Designing a minibinder against an Lrp/AsnC family regulator

The target is an Lrp/AsnC family transcriptional regulator from Allosediminivita pacifica, possibly a single domain of it. The site consists mainly of a strand, a neighbouring helix and the adjoining loops.

Target sequence: MAAPELPNAELAERAAVTPSTLARRLERLRTRGVLKGTRGLVHWPALGYEVEVSLRVTLDKTAPRAFDEFIAAAREVPEVLEIQTFLGSVDVRLAVIARDMAHYQQLYRERLLTLPHLADIEALMHVAQVKEGETVPL

Starting binder, 72 residues: GKIRVRMILEYRLLDGSIVEATARGKIDREKPVRAVDRMFKRLFKRAAKKMDPEDRKRFERYMKDYFEFFNQ

Structure prediction before any mutation:
Amino acid sequence: MAAPELPNAELAERAAVTPSTLARRLERLRTRGVLKGTRGLVHWPALGYEVEVSLRVTLDKTAPRAFDEFIAAAREVPEVLEIQTFLGSVDVRLAVIARDMAHYQQLYRERLLTLPHLADIEALMHVAQVKEGETVPL
Amino acid sequence: GKIRVRMILEYRLLDGSIVEATARGKIDREKPVRAVDRMFKRLFKRAAKKMDPEDRKRFERYMKDYFEFFNQ
């Protein structure tokens, strides 16, 4: 029996689990020592997520609870894997993944730009070119 | 209000090299769709200009849903 076809079968299985849930489960395994050798490294393209984005955000802090409200809303976005806060010119960094650029474009318009108290956003998008015939993200 | 936006694309080619492109602007968060789409389109055009024909063909195939190239 050949090894299971990883992209399609794995995508179907993982469709029941959001990216943020997967990230938390992997972090728990790392904390418990199960993933000692890799420290929770995930190769997202192999899981059907071809777009990785680091969003650097500056908030409009005239509202007293700008950080709290932003973070609470960002936690509700399944594609947001990580939220980091800073002191300085950048207030928050989000780690985001998406299946492809169409998914990211939709996510950006509908979920990320609608986050409360945004003033500036810088998106650093890493996209890995997929070889023909290896992945069908649609 | 308007949000200041900067997008940086790092696209990894099959040979491992990286093409980088940027786009920036201001987006009215209450009317974002057209402005967002224009920024992505500008970003992708700038990236494609830096690619040889074979890499550009692969890039455009990957980006087909976004470029609206197949909606003609």

All structures and binding outcomes here are computed, so experiments might show something different. Each variant is made from the best design so far, and its replacements carry forward only where stated. Residues belong to the binder unless marked as the target's.

Q: Lys2 grazes target Ala119, while Tyr11 lies against target Val127 and Gln129 and hydrogen-bonds to the latter. How would p.Lys2Arg/p.Tyr11Asp, both in the first strand, change the binder's engagement with the target?

A: It is predicted to weaken engagement greatly, and no reliable bound arrangement emerges. Trading an aromatic ring for a short, charged group beside a valine may be costly, though the two replacements are not tested separately.

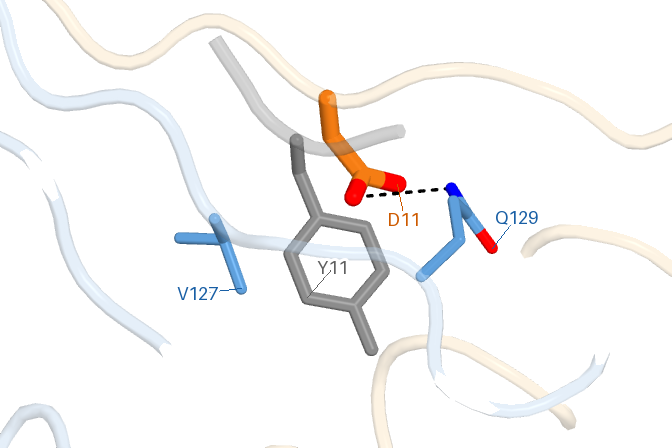
Position 11 in p.Tyr11Asp, with the old side chain gray, the new one orange, and target Val127 and Gln129 blue. Dashes in these pictures mark polar contacts in a single prediction; the text goes by what most predictions agree on, which may be fewer bonds.

Q: Leu13 in the first strand only brushes target Gln129, and Asp65 in the second helix has no lasting target contact. Does p.Leu13Ala/p.Asp65Met make the binder stick better?

A: No, predicted binding is worse. Neither new residue holds a target contact. Tyr66 and Phe70 gain contacts with the target helix while Glu10, Leu14 and Met63 each lose one, so the effect seems indirect.

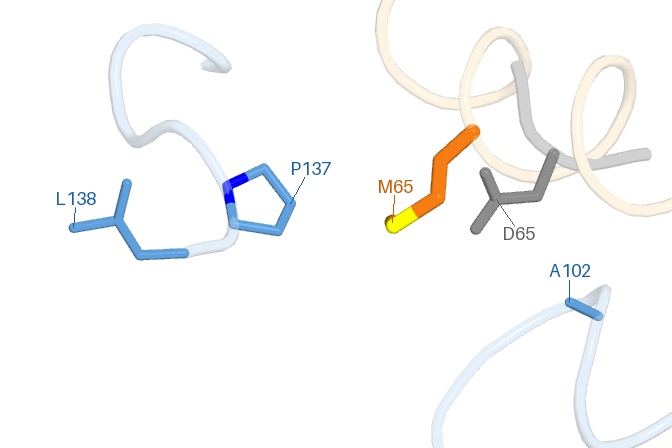
The p.Asp65Met replacement with target Ala102, Pro137 and Leu138.

Q: Ile3 in the first strand rests on target Leu118, Asp120 and Ile121, and loop residue Arg29 hydrogen-bonds to the backbone of target Leu115. Tyr62 in the second helix hydrogen-bonds to target Glu50 and touches target Met101 and Val127. Which binds more strongly, p.Ile3Tyr/p.Arg29Ile/p.Tyr62Met or the best design so far?

A: The best design so far, by a wide predicted margin. The variant cannot be placed with confidence. Tyrosine may crowd position 3, and isoleucine lacks arginine's side-chain hydrogen-bond donors.

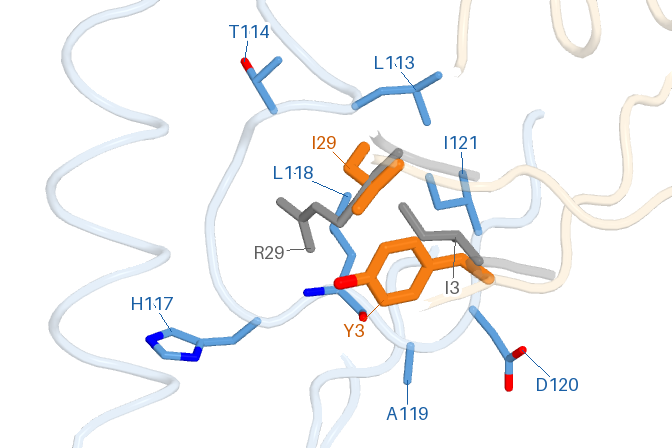
The p.Ile3Tyr/p.Arg29Ile replacements with target Leu113, Leu118, Asp120 and Ile121.

Q: In the first strand, Arg6 pairs its backbone with target Ile121 and Ala123 and forms a salt bridge with target Glu122, while Arg12 pairs with target Val127 and Gln129. Val36 in the first helix meets target Tyr108 and Arg109. How would p.Arg6Trp/p.Arg12Leu/p.Val36Leu change engagement?

A: Modelled engagement falls sharply. Without a credible complex the cause is uncertain, but these strand positions may prefer polar side chains.

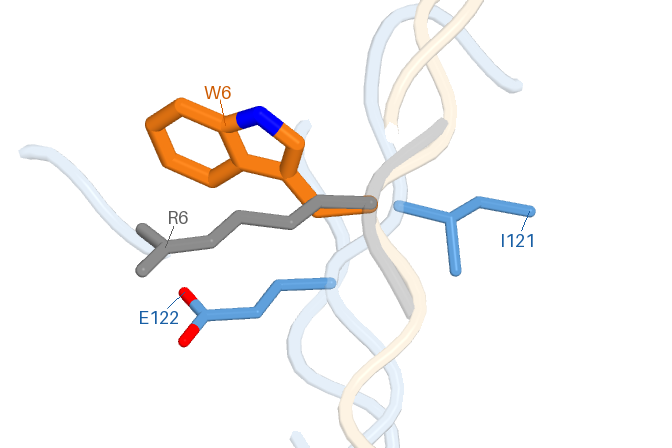
The p.Arg6Trp replacement with target Ile121 and Glu122.

Q: Glu10 in the first strand pairs with the backbone of target Met125 and Val127, touches target Leu124 and hydrogen-bonds to target His126. Val36 sits against target Tyr108 and Arg109. Does p.Glu10Met/p.Val36Leu improve binding?

A: No, binding is expected to be worse. Both positions keep their packing, but the hydrogen bond to target His126 goes. Ile27 also leaves target Leu113, and Asp37 loses its salt bridge to target Arg109, suggesting that the larger leucine may unsettle its surroundings.

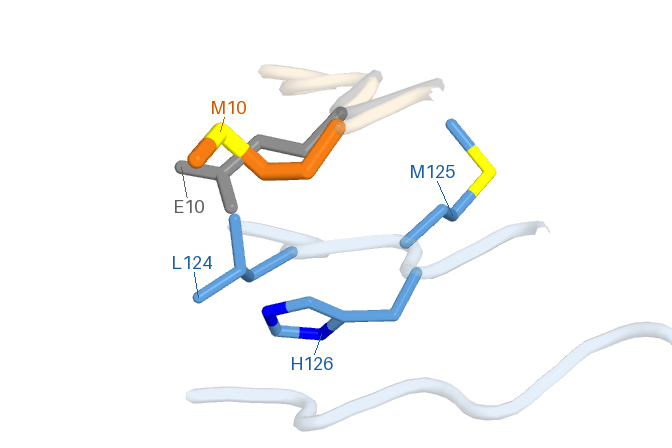
The p.Glu10Met replacement with target Leu124, Met125 and His126.

Q: Arg6 bridges to target Glu122, and Leu43 in the first helix scarcely reaches target Met125. How does p.Arg6Asn/p.Leu43Tyr rank against the best design so far?

A: The variant is predicted to bind far more weakly, with no dependable placement. Asparagine generally suits strands poorly, and tyrosine may be too bulky at position 43.

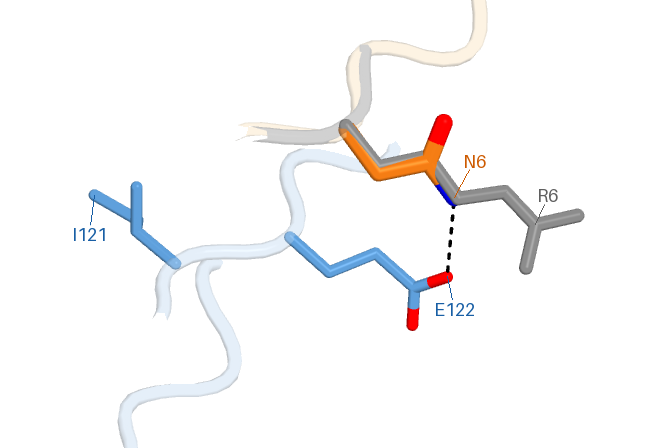
The p.Arg6Asn replacement with target Ile121 and Glu122.

Q: Arg6 and Tyr62 each engage a glutamate, target Glu122 and Glu50 respectively. How would p.Arg6Gln/p.Tyr62Val change engagement?

A: Computed engagement is much weaker, and the binding geometry is unresolved. Losing positive charge near target Glu122 could contribute, as could putting a beta-branched valine in a helix.

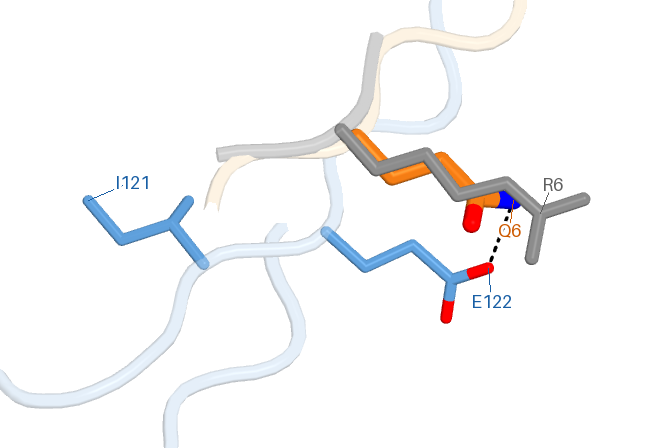
The p.Arg6Gln replacement with target Ile121 and Glu122.

Q: Arg4 in the first strand pairs with the backbone of target Ala119 and Ile121 and forms a salt bridge with target Asp120. Glu10 pairs with target Met125 and Val127, while Tyr66 in the second helix has no stable contact. Does p.Arg4Glu/p.Glu10Pro/p.Tyr66Asn help the binder stick?

A: No, predicted binding is far worse, and no convincing complex forms. Proline lacks the backbone hydrogen needed for strand pairing, and Glu4 would probably repel target Asp120.

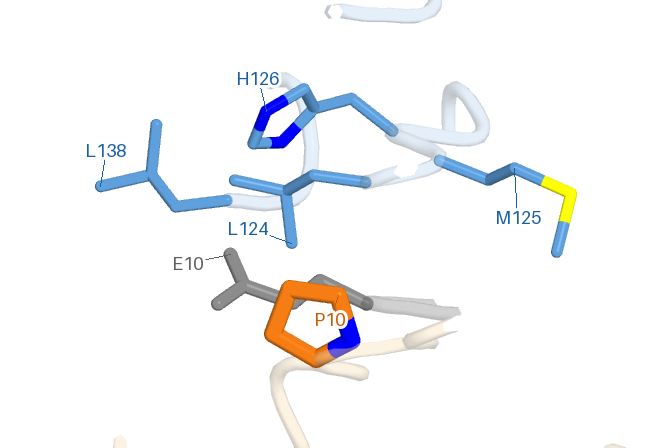
The p.Glu10Pro replacement with target Leu124, Met125 and His126.

Q: In the first strand, Leu9 touches target Val127 and Leu13 skims target Gln129. Loop residue Leu14 contacts target Gln129 and Lys131, with a backbone hydrogen bond to the former. Which binds more strongly, p.Leu9Val/p.Leu13Val/p.Leu14Gln or the best design so far?

A: The best design so far is predicted to be much stronger. The variant's contacts cannot be assigned, but its smaller or more polar side chains may weaken hydrophobic packing.

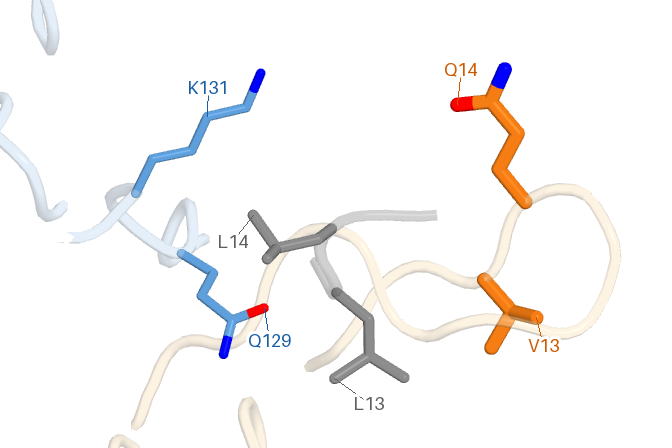
The p.Leu13Val/p.Leu14Gln replacements, laid onto the earlier design's pose, with target Gln129 and Lys131.

Q: Arg4 bridges to target Asp120 and Tyr62 bonds to target Glu50. Ile8, midway along the first strand, pairs with target Ala123 and Met125 and lies against target Glu122 and Leu124. How would p.Arg4Tyr/p.Ile8Phe/p.Tyr62Trp change engagement?

A: It greatly weakens predicted engagement, leaving no trustworthy arrangement. The large rings may be hard to accommodate, and tyrosine cannot replace the salt bridge.

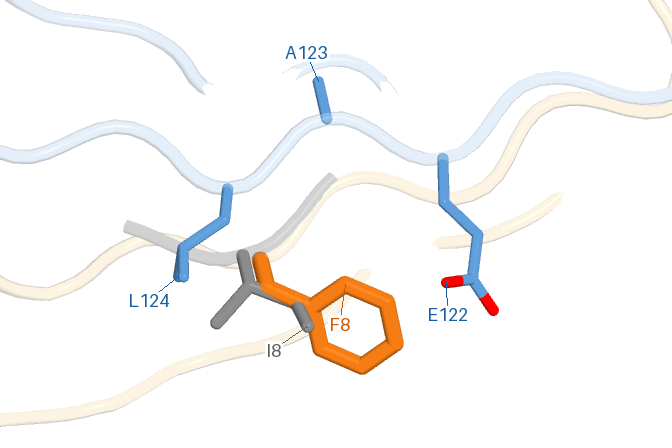
The p.Ile8Phe replacement with target Glu122, Ala123 and Leu124.

Q: Asp37 in the first helix hydrogen-bonds to target Gln105 and bridges to target Arg109. Met63 in the second helix touches target Met101. Does p.Asp37Thr/p.Met63Trp improve binding?

A: No, predicted binding stays roughly where it was. Thr37 only grazes target Gln105, while Trp63 reaches both target Met101 and Val127. Added hydrophobic contact may offset the lost polar interactions.

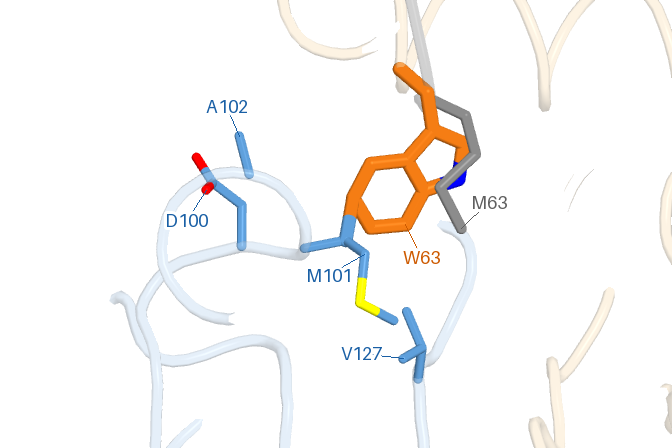
The p.Met63Trp replacement with target Met101 and Val127.

Q: Glu10 lies against target Leu124 and His126, hydrogen-bonding to the histidine, and Arg58 in the second helix leans on target Gln129. How does p.Glu10Gln/p.Arg58Glu rank against the best design so far?

A: The variant appears stronger in the prediction, and both replacements carry forward. Gln10 keeps the packing and backbone pairing without the histidine bond, and Glu58 hardly touches target Gln129. These contacts do not explain the gain.

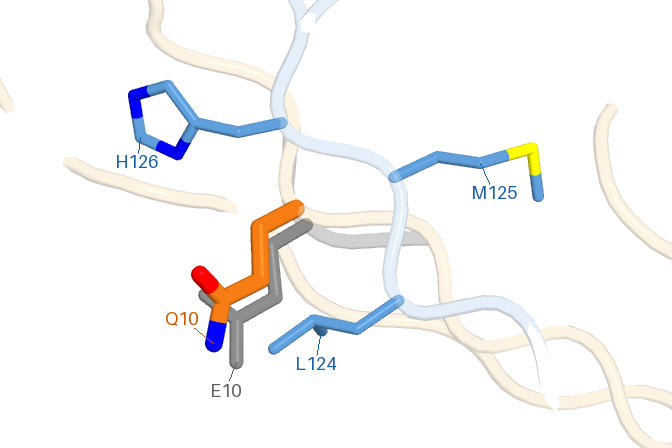
The p.Glu10Gln replacement with target Leu124, Met125 and His126.

Q: Arg4 and Arg6 form salt bridges with target Asp120 and Glu122, and Tyr11 covers target Val127 and Gln129. How would p.Arg4His/p.Arg6Met/p.Tyr11Ile change engagement?

A: It weakens modelled engagement. His4 and Met6 keep their backbone pairing but form no salt bridges, and Ile11 touches target Tyr49 instead of its former partners. Both reduced charge complementarity and the missing ring may contribute.

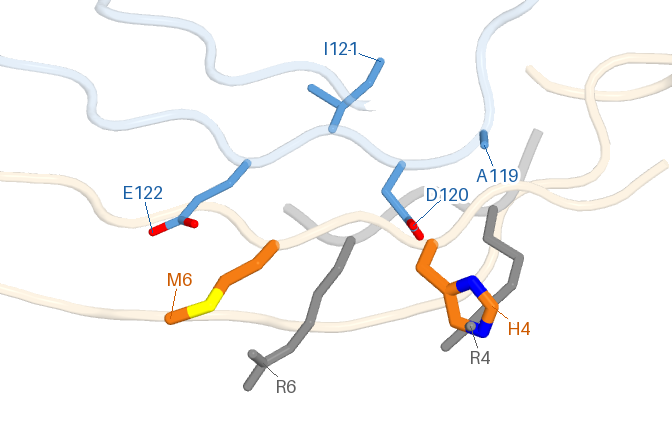
The p.Arg4His/p.Arg6Met replacements with target Asp120 and Glu122.

Q: Ile3 now rests on target Leu118, and Val33 in the first helix touches target Arg109. Does p.Ile3Val/p.Val33Asp make the binder stick better?

A: Yes, predicted binding improves, and both replacements are kept. Val3 touches target Leu118 and Asp120, while Asp33 adds a salt bridge to target Arg109. That charge pair is a plausible reason, though no variant isolates it.

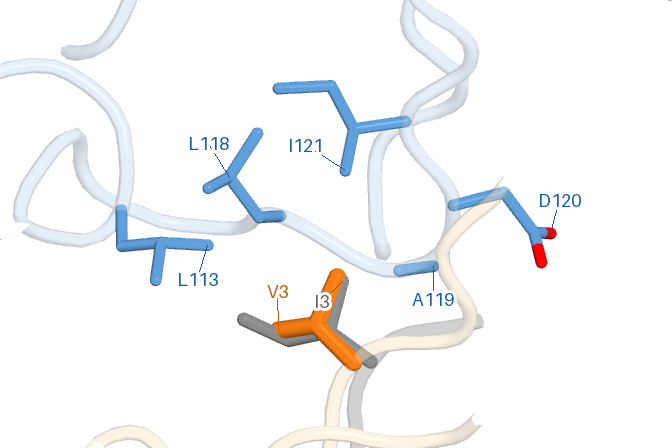
The p.Ile3Val replacement with target Leu113, Leu118 and Asp120.

Q: Arg6 bridges to target Glu122, Tyr11 touches target Val127 and hydrogen-bonds to target Gln129, and Arg12 pairs with target Val127 and contacts target Ala128. Which binds more strongly, p.Arg6Lys/p.Tyr11Phe/p.Arg12Glu or the best design so far?

A: The variant is computed to be stronger, and all three replacements carry forward. Lys6 stays against target Glu122 without the salt bridge, Phe11 covers target Val127 and Gln129, and Glu12 adds a hydrogen bond to target His126. The new bond may help, and the tyrosine hydroxyl seems dispensable.

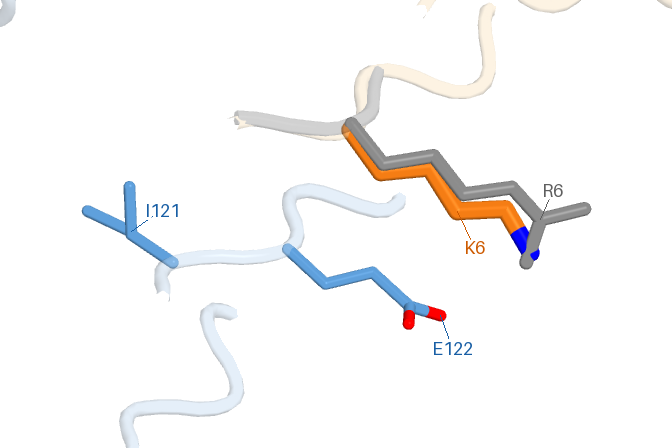
The p.Arg6Lys replacement with target Ile121 and Glu122.

Q: Val5 in the first strand touches target Ile121. Tyr62 bonds to target Glu50 and contacts target Val127 and Gln129. Tyr66 now lies on target Met101, Ala102 and Gln105, hydrogen-bonding to the last. How would p.Val5Ala/p.Tyr62Glu/p.Tyr66Phe change engagement?

A: Predicted engagement is about the same, and the variant is not kept. Ala5 makes only glancing contacts, Glu62 touches target Gln129 but sits near the like charge of target Glu50, and Phe66 has no steady partner. New contacts from Val3 to target Ile121 and from Ile27 to target Tyr108 may compensate.

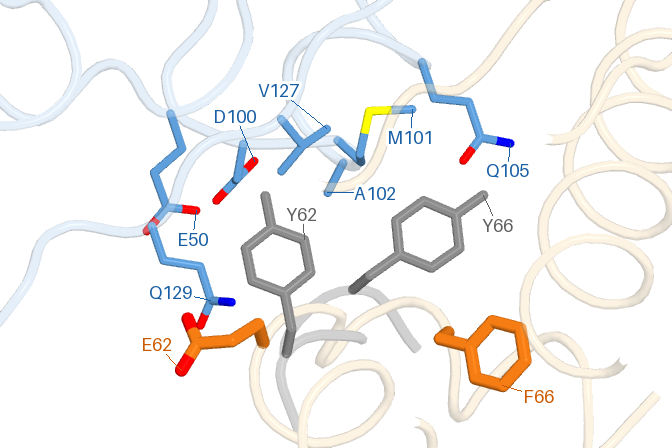
The p.Tyr62Glu/p.Tyr66Phe replacements with target Glu50, Met101, Gln105 and Gln129.

Q: Arg4 holds its salt bridge to target Asp120, and Tyr62 contacts target Glu50, Val127 and Gln129. Does p.Arg4Met/p.Tyr62Met improve binding?

A: No, it makes predicted binding worse. Met4 keeps the backbone pairing and packing but loses the salt bridge, and Met62 retains only target Gln129. Since the preceding variant tolerates losing Tyr62, the missing charge at position 4 is the likelier cause.

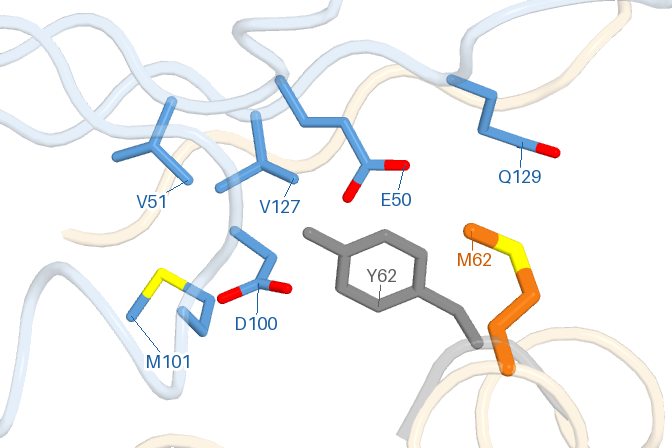
The p.Tyr62Met replacement with target Glu50, Val127 and Gln129.

Q: Gln10 pairs with the target strand and touches target Leu124, while Phe11 covers target Val127 and Gln129. How does p.Gln10Ser/p.Phe11Asn rank against the best design so far?

A: The best design so far is predicted to bind far more strongly. Ser10 keeps only the backbone bonds, Asn11 scarcely reaches target Val127, and Tyr62 loses that valine too. Strand pairing apparently needs side-chain packing to support it.

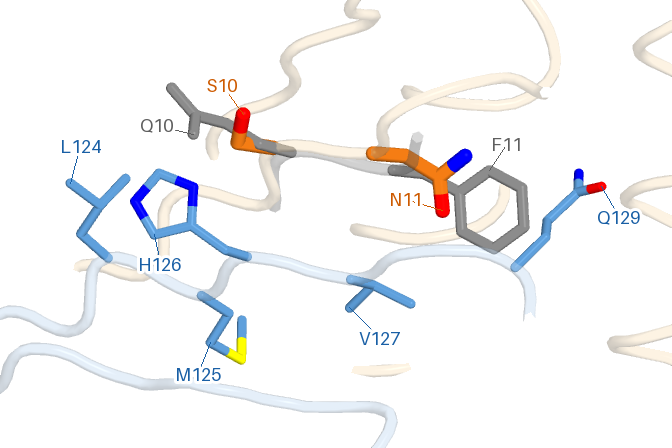
The p.Gln10Ser/p.Phe11Asn replacements with target Leu124, Val127 and Gln129.

Q: Tyr62 and Tyr66 hydrogen-bond to target Glu50 and Gln105 respectively, besides packing on the surface around them. How would p.Tyr62Glu/p.Tyr66Phe change engagement with Val5 left in place?

A: It leaves modelled engagement essentially unchanged and is not kept. Glu62 again sits near target Glu50, Phe66 lies on target Met101, Ala102 and Gln105, and Met63 gains target Val127. Neither tyrosine hydrogen bond seems essential, and the similar result with Ala5 suggests that valine at position 5 adds little in this setting.

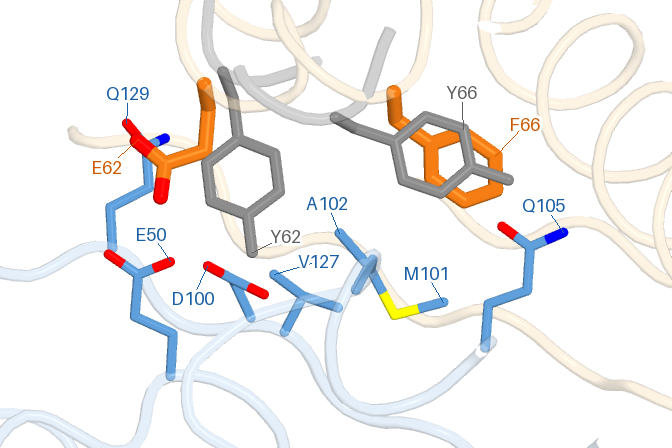
The p.Tyr62Glu/p.Tyr66Phe replacements with target Glu50, Met101, Ala102 and Gln105.

The best design overall carries p.Ile3Val/p.Arg6Lys/p.Glu10Gln/p.Tyr11Phe/p.Arg12Glu/p.Val33Asp/p.Arg58Glu. It is predicted to bind far better than the starting binder, with a confidently modelled interface.

Final sequence: GKVRVKMILQFELLDGSIVEATARGKIDREKPDRAVDRMFKRLFKRAAKKMDPEDRKEFERYMKDYFEFFNQ

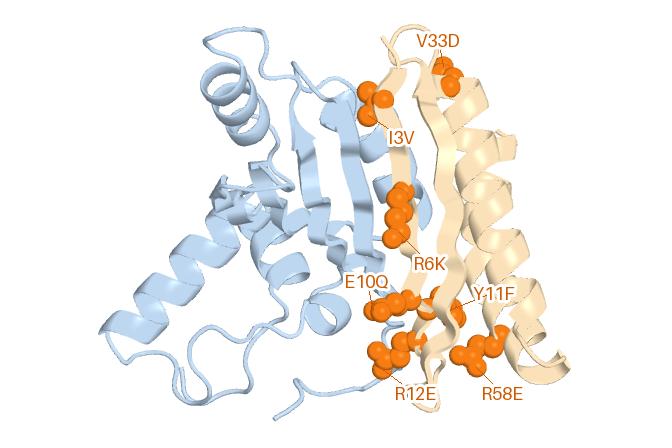
The whole final complex, with the target pale blue, the binder pale orange and the side chains that differ from the start as orange spheres.

The predictions favor a binder strand that pairs through positions 4, 6, 8, 10 and 12 with the target backbone from Ala119 to Val127. At one end they favor valine at 3 and positive side chains, arginine at 4 and lysine at 6, opposite target Asp120 and Glu122. At the other they favor a side chain at 10 long enough to reach target Leu124, such as glutamine, an aromatic ring at 11 over target Val127, and glutamate at 12 beside target His126.

In the first helix, the favored design sets Val36, Phe40 and Phe44 against the hydrophobic patch of target Met101, Tyr104 and Tyr108, and offers aspartates at 33 and 37 to target Arg109. In the second, Glu58 hydrogen-bonds to target Gln129, while positions 62, 63 and 66 tolerate some change.

The predictions disfavor variants that remove the positive charge at 4 or 6, lose the ring at 11, put proline in the pairing strand or add bulk at 3, 8 or 36. Because the replacements come in groups, each of these preferences remains an inference.